Q: Which surface does this minibinder cover on its target, an archaeal ubiquitin-like domain-containing protein?

Target: MPFRVKVRNAESGSTVDMELEQENTVEEIIEGAAGYWEKDAGAYVIRRGKKLLRGQQTVSEAGIQNNDELELIPDPEGGFSGPPY

Starting binder: SRYRAFFIYARPEGGKARFYNAAYDKESGLLYLFDLNGNLVKIYDLGITSDSYSDVIKEIRKAMKGFSLVIPIVEDKDRVEAIVSLAERARAQ

The two are predicted to dock like this:
Amino acid sequence: MPFRVKVRNAESGSTVDMELEQENTVEEIIEGAAGYWEKDAGAYVIRRGKKLLRGQQTVSEAGIQNNDELELIPDPEGGFSGPPY
Amino acid sequence: SRYRAFFIYARPEGGKARFYNAAYDKESGLLYLFDLNGNLVKIYDLGITSDSYSDVIKEIRKAMKGFSLVIPIVEDKDRVEAIVSLAERARAQ
């Protein structure tokens, strides 16, 4: 069975479907989606509902399910943000 | 229309991941793979003439041997026309 997610470009509202396997990583989703829209992947993260997802975790480990709607958004932590102390 | 167009984010074995343009010809069952400069990279015979998205995507992944990562990306409209034009030109030759 195919495993796919819909990714929305939060800046434009455009969407694409990405055909995935369970072993794909969140980083690969970000790279594919950001690259598709000609964006720097390092400046973006995936939002799934109320969660921000980034890094090397697999789609399985992140709990991403078939037909999920994800958003590609600018990383809210896009600058250095040290501890408040 | 005769073609289904895809972008594919893929990593050739031993190489870096990059984007390709792809067009599946529903009449012939052939997948045309282009680099981003429009050069034809390869033609794959998917062995099906179904226009089911799930069938086509499954066969694309099987056919693209020599790639360690294959993520087809299906957009809702905007770049499809250019990819179809590349496929029409390749088919005519």

A: It covers an exposed strand around target Val16 to Glu19, the following loop, and a helix spanning target Glu27 to Tyr36, where hydrophobic patches lie among acidic side chains. All structures and outcomes here come from computation, not from experiment.

Q: Binder Ile71 rests against target Met18, Leu20 and Asn24. What does p.Ile71Phe do?

A: This candidate is predicted to bind more weakly than the start, which remains the baseline. The ring meets target Val16, Met18, Gly32, Ala33 and Tyr36, while binder Pro72 loses its backbone hydrogen bond to target Glu19. The extra bulk probably displaces the strand.

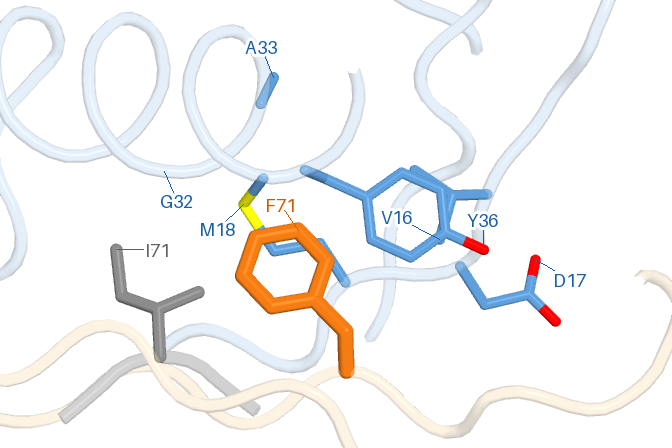
Binder p.Ile71Phe near target Met18 and Tyr36, with the old side chain gray, the new orange and target residues blue. Only one of the repeated predictions is pictured each time, with dashes for its possible hydrogen bonds; the text goes by what most predictions agree on, which may be fewer bonds.

Q: How about p.Phe19Trp with p.Pro72Arg? Phe19 touches target Gly32, Gly35 and Tyr36, and Pro72 pairs with target Glu19.

A: Predicted binding is far weaker, and no reliable pose emerges. Crowding at the helix or disturbed strand pairing could be responsible.

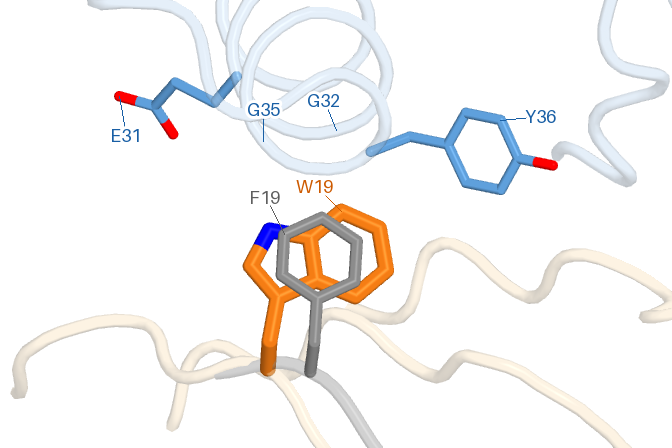
Binder p.Phe19Trp with target Gly32, Gly35 and Tyr36.

Q: What if p.Ile71Gln replaces the isoleucine beside target Met18 and Leu20?

A: The candidate is expected to bind far more weakly and cannot be confidently placed. A polar amide probably suits that greasy patch poorly.

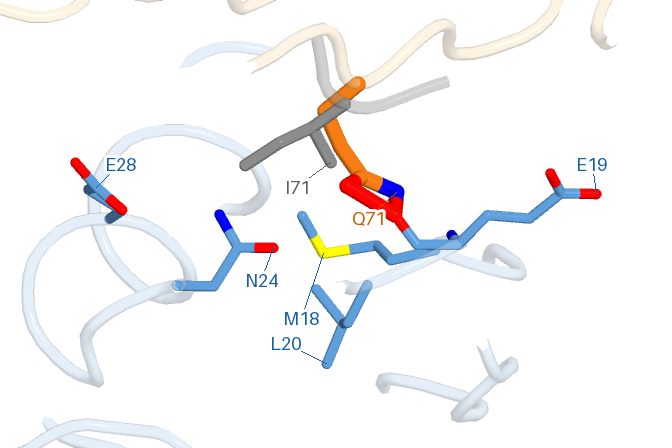
Binder p.Ile71Gln with target Met18, Leu20 and Asn24.

Q: And p.Ile71Val at that patch, plus p.Asp76Asn, where the aspartate grazes target Thr15?

A: Predicted binding is about unchanged, so the baseline stays. In a different pose, Val71 meets target Val16 and Tyr36, while Asn76 has no lasting contact. Valine may preserve enough hydrophobic character.

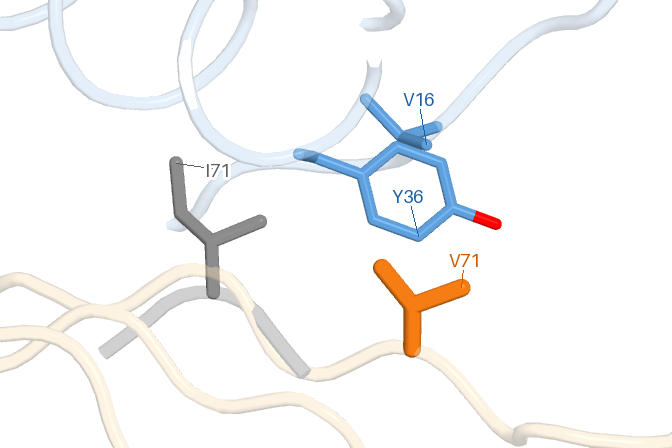
Binder p.Ile71Val with target Val16 and Tyr36.

Q: Binder Tyr9 hydrogen-bonds to target Glu31 and touches Gly32, while binder Tyr53 skims target Arg4. What about p.Tyr9Asn with p.Tyr53Glu?

A: The pair is predicted to bind more tightly and becomes the baseline. The pose shifts, Glu53 forms a salt bridge with target Arg4, and Asn9 lies against target Gly32. Charge pairing plausibly helps, though neither mutation can take sole credit.

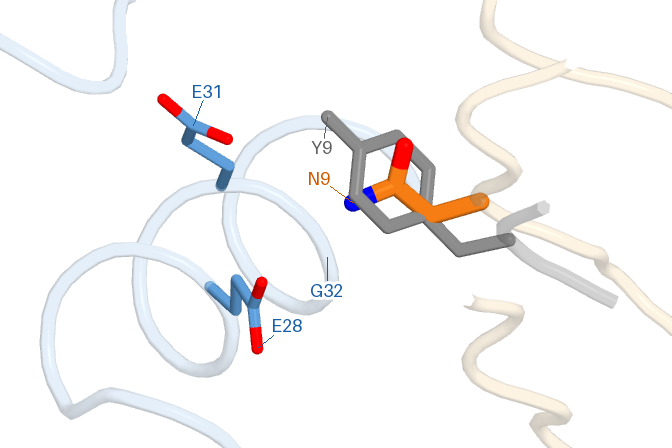
Binder p.Tyr9Asn with target Glu28, Glu31 and Gly32.

Q: Binder Arg79 leans on target Tyr36 and hydrogen-bonds to its backbone. How does p.Arg79Leu fare?

A: It is modelled as binding more weakly. Leucine only brushes that tyrosine, and its side chain cannot donate the hydrogen bond, which may explain the loss.

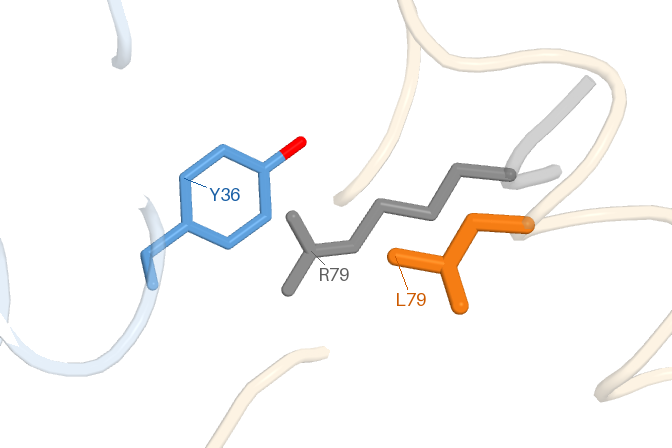
Binder p.Arg79Leu with target Tyr36.

Q: What of p.Phe7Met with p.Asn9Ser? Phe7 covers target Gly35 and Tyr36, and Asn9 touches target Gly32.

A: Computed binding stays about level, and neither is kept. Met7 covers target Gly32, Gly35 and Tyr36, while Ser9 scarcely reaches target Gly32. Flexible methionine seems able to stand in for the ring.

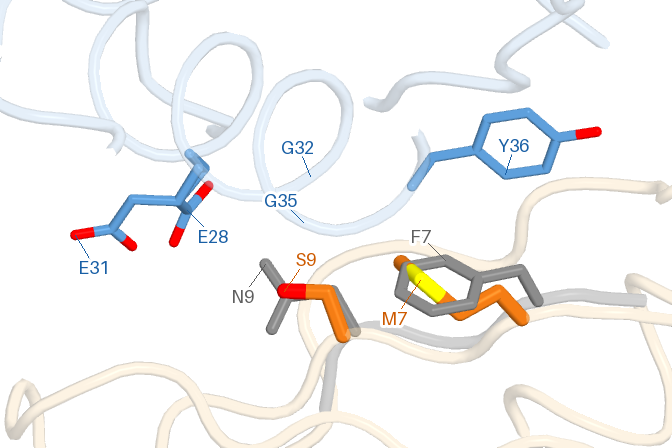
Binder p.Phe7Met and p.Asn9Ser with target Gly32, Gly35 and Tyr36.

Q: And p.Arg79Val, at the arginine holding target Tyr36?

A: That candidate is predicted to bind far more weakly. Valine makes no stable target contact, probably because it is too short.

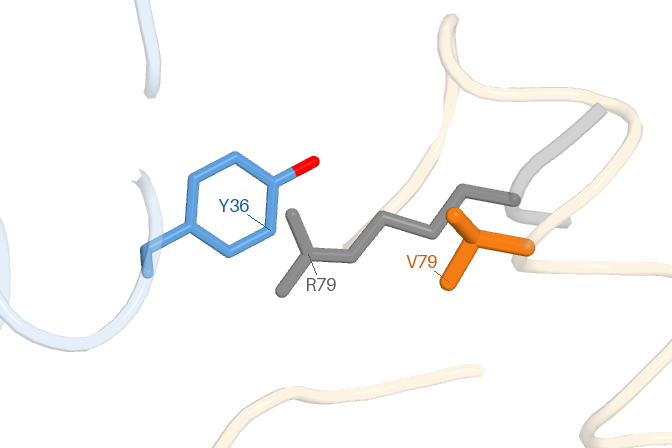
Binder p.Arg79Val with target Tyr36.

Q: Binder Leu69 sits against target Met18 and Leu20. What if p.Leu69His accompanies p.Arg79Lys at the contact with target Tyr36?

A: Much weaker binding is predicted, without a trustworthy pose. Histidine may be too polar for the patch, but its effect cannot be separated from lysine's.

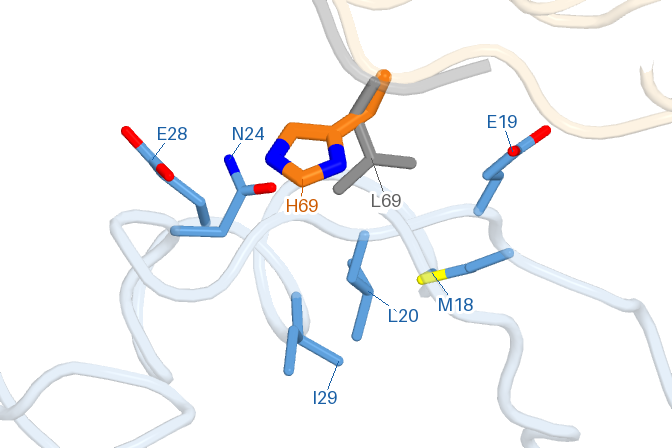
Binder p.Leu69His overlaid on the baseline pose, with target Met18 and Leu20.

Q: Binder Val70 only grazes target Asp17, Met18 and Glu19. What happens with p.Val70Asp?

A: It is expected to bind far more weakly, and its placement is uncertain. The new carboxylate may be repelled by the acidic target strand, and aspartate also forms strands less readily than valine.

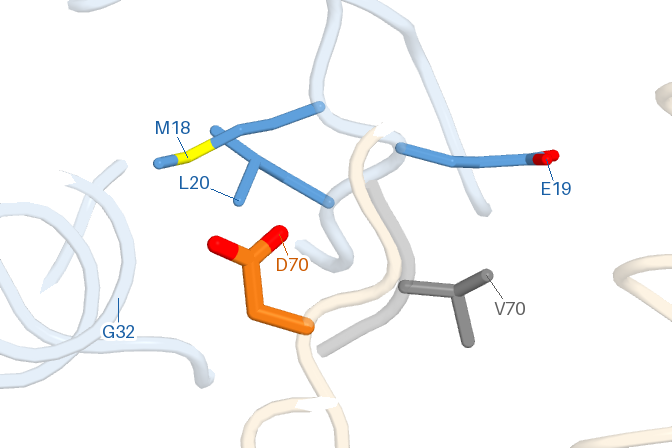
Binder p.Val70Asp overlaid on the baseline pose, with target Met18 and Glu19.

Q: Binder Pro72 now touches target Asp17, and Arg79 still holds target Tyr36. What about p.Pro72Tyr with p.Arg79Tyr?

A: Predicted affinity hardly moves, so the baseline stands. Tyr72 contacts target Val16, Met18, Gly32 and Ala33 and hydrogen-bonds to the backbone of target Ile29 and Ala33. Tyr79 rests on target Tyr36. The shifted pose takes binder Leu69 off its patch, so gains and losses may cancel.

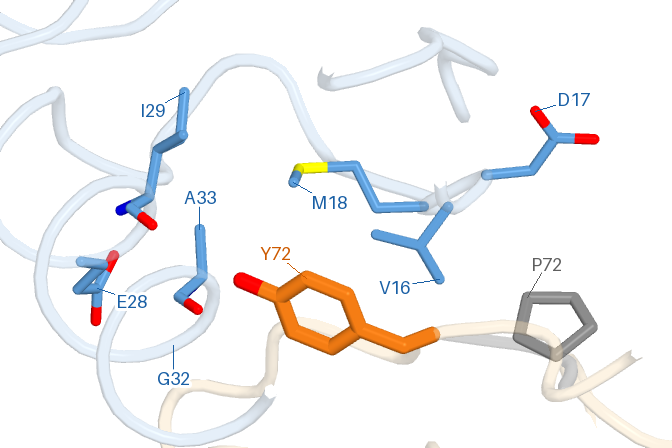
Binder p.Pro72Tyr with target Val16, Met18, Ile29 and Ala33.

Q: And p.Leu69Lys, replacing the leucine on target Met18 and Leu20?

A: Binding is predicted to be far weaker, with no dependable pose. Burying a charge against those hydrophobic residues is probably costly.

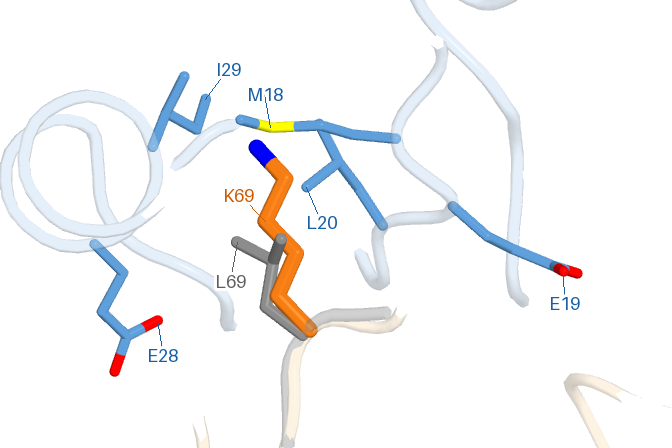
Binder p.Leu69Lys overlaid on the baseline pose, with target Met18 and Leu20.

Q: Binder Asn37 lies in a loop with no regular target contact. What does p.Asn37Lys do?

A: This candidate is predicted to bind far more tightly and becomes the baseline. Lys37 makes no lasting contact either, but the pose shifts: binder Asn9 hydrogen-bonds to the backbone of target Glu28, Arg11 forms a salt bridge with target Glu27, and Leu69 leaves target Met18 and Leu20. Added positive charge may suit this acidic surface, though no direct contact explains the gain.

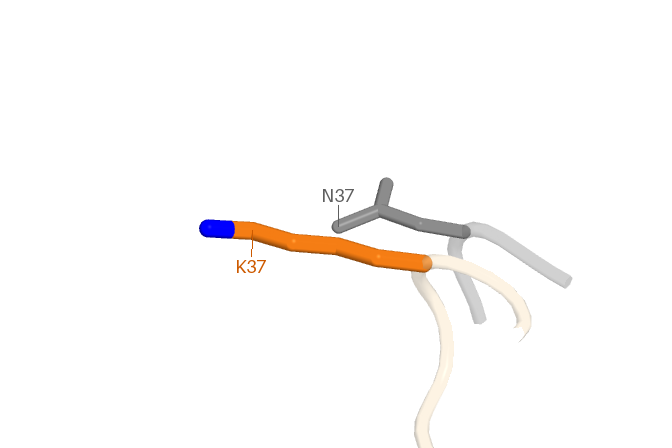
Binder p.Asn37Lys, with no target residue near enough to draw.

Q: Binder Leu69 now makes a backbone hydrogen bond to target Asn24. How does p.Leu69Tyr compare?

A: Weaker binding is predicted. Tyrosine reaches target Met18, Leu20, Glu28 and Gly32, bonding to the glycine's backbone, but the pose moves and binder Asn9 loses its hold on the helix. That trade appears unfavorable.

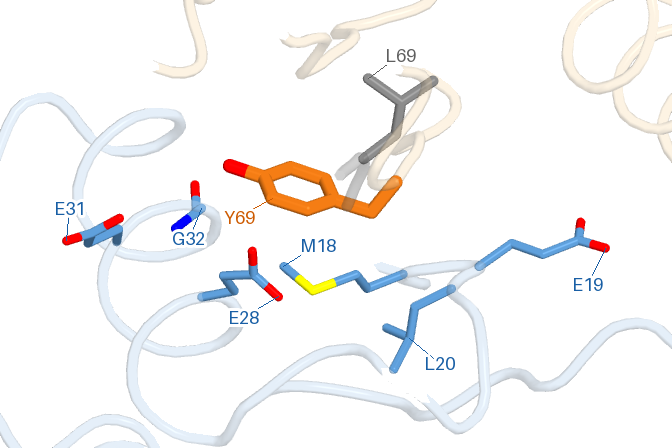
Binder p.Leu69Tyr with target Met18, Leu20, Glu28 and Gly32.

Q: On this baseline, what does p.Arg79Val do to the arginine's grip on target Tyr36?

A: Again the candidate is predicted to bind far more weakly. Valine seemingly cannot span the gap, and binder Ile73 also loses contact with target Arg4 and Asp17.

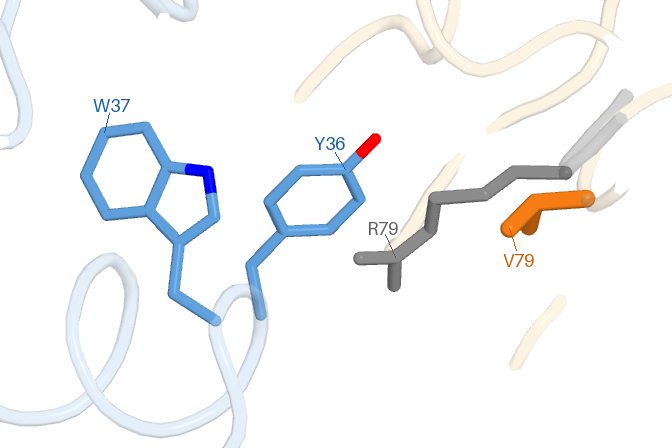
Binder p.Arg79Val with target Tyr36 and Trp37.

Q: What about p.Leu69Asn, where the backbone bonds to target Asn24?

A: Modelled binding is far weaker. That bond survives, but hydrogen bonds from binder Ser68 to target Asn24 and from binder Ile71 to target Glu19 disappear. Asparagine may support the strand less well than leucine.

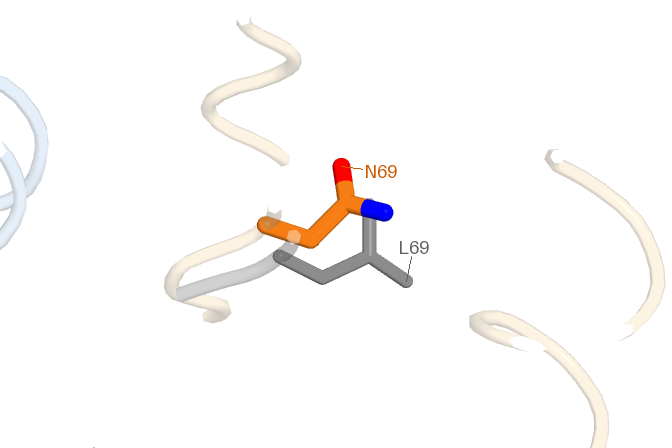
Binder p.Leu69Asn, with no target residue near enough to draw.

Q: Binder Asn9 engages target Glu28, Glu31 and Gly32, and Arg79 holds target Tyr36. What follows from p.Asn9Arg with p.Arg79Lys?

A: The pair is expected to bind more weakly. Arg9 forms salt bridges with target Glu28 and Glu31, but in the shifted pose binder Arg11 loses its own with target Glu27 and Glu31. Lys79 keeps only the hydrogen bond to target Tyr36. Competing arginines or lost packing could each contribute.

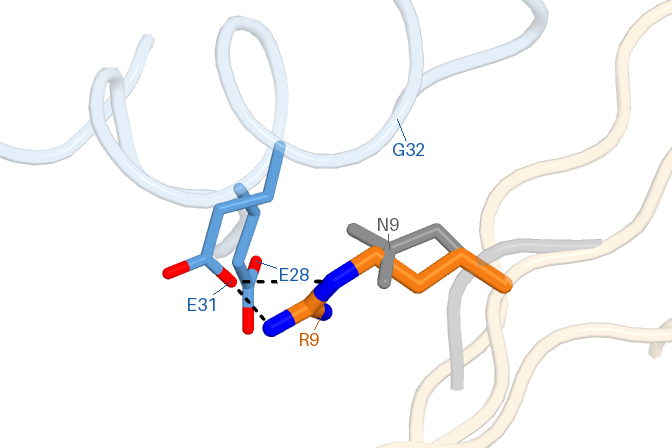
Binder p.Asn9Arg with target Glu28, Glu31 and Gly32.

Q: And p.Phe7Trp, at the ring covering target Gly35 and Tyr36?

A: It is predicted to bind far more weakly. Tryptophan touches the same residues, but binder Asn9 and Ser68 lose hydrogen bonds to target Glu28 and Asn24, respectively. The larger ring probably pushes the binder out of position.

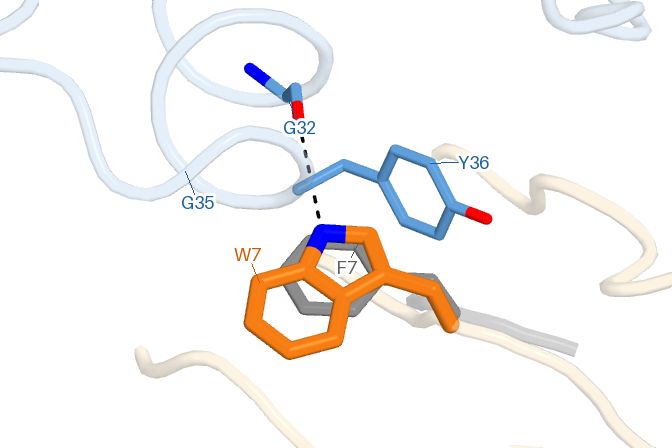
Binder p.Phe7Trp with target Gly32, Gly35 and Tyr36.

Q: In the baseline, binder Pro72 lies against target Tyr36. What does p.Pro72Ala do?

A: Tighter binding is predicted, and the mutation is kept. Ala72 nestles against target Met18, and binder Asn9 gains a hydrogen bond to target Glu31. Removing proline's rigid ring may let the strand settle.

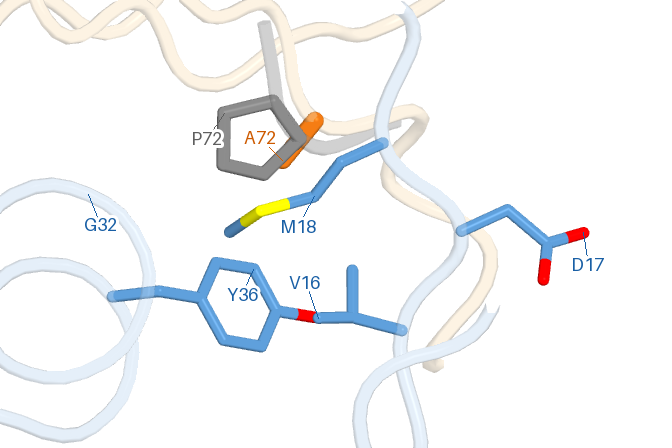
Binder p.Pro72Ala with target Met18 and Tyr36.

Q: Which candidate ranks highest overall?

A: The one carrying p.Tyr9Asn, p.Asn37Lys, p.Tyr53Glu and p.Pro72Ala, which is predicted to bind far more tightly than the start, with a confidently modelled interface.

Its sequence: SRYRAFFINARPEGGKARFYNAAYDKESGLLYLFDLKGNLVKIYDLGITSDSESDVIKEIRKAMKGFSLVIAIVEDKDRVEAIVSLAERARAQ

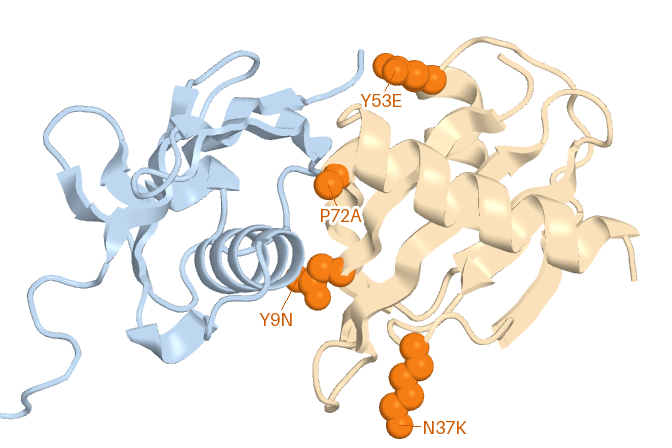
The whole complex, target pale blue and binder pale orange, with side chains that differ from the start as orange spheres.

Q: What does this target want from a binder?

A: The predictions favor a strand that pairs with the target's own, with the backbones of binder Ile71 and Ile73 bonding to target Glu19 and Asp17. Small hydrophobic side chains, binder Val70 and Ala72, cover target Met18. Against the target helix, they favor binder Phe7 and Phe19 over target Gly35, a compact polar residue at position 9, and the long reach of Arg79 to target Tyr36.

Around the rim, charges complement each other: binder Arg11 meets target Glu27 and Glu31, Arg61 meets target Glu21, and Glu53 meets target Arg4. Binder Lys37 is favored even without a steady contact.

The predictions argue against polar or charged replacements at binder positions 69 to 71, tryptophan at 7, phenylalanine at 71, and short hydrophobic residues at 79. New contacts at one position seem worthwhile only when the rest of the interface can accommodate them.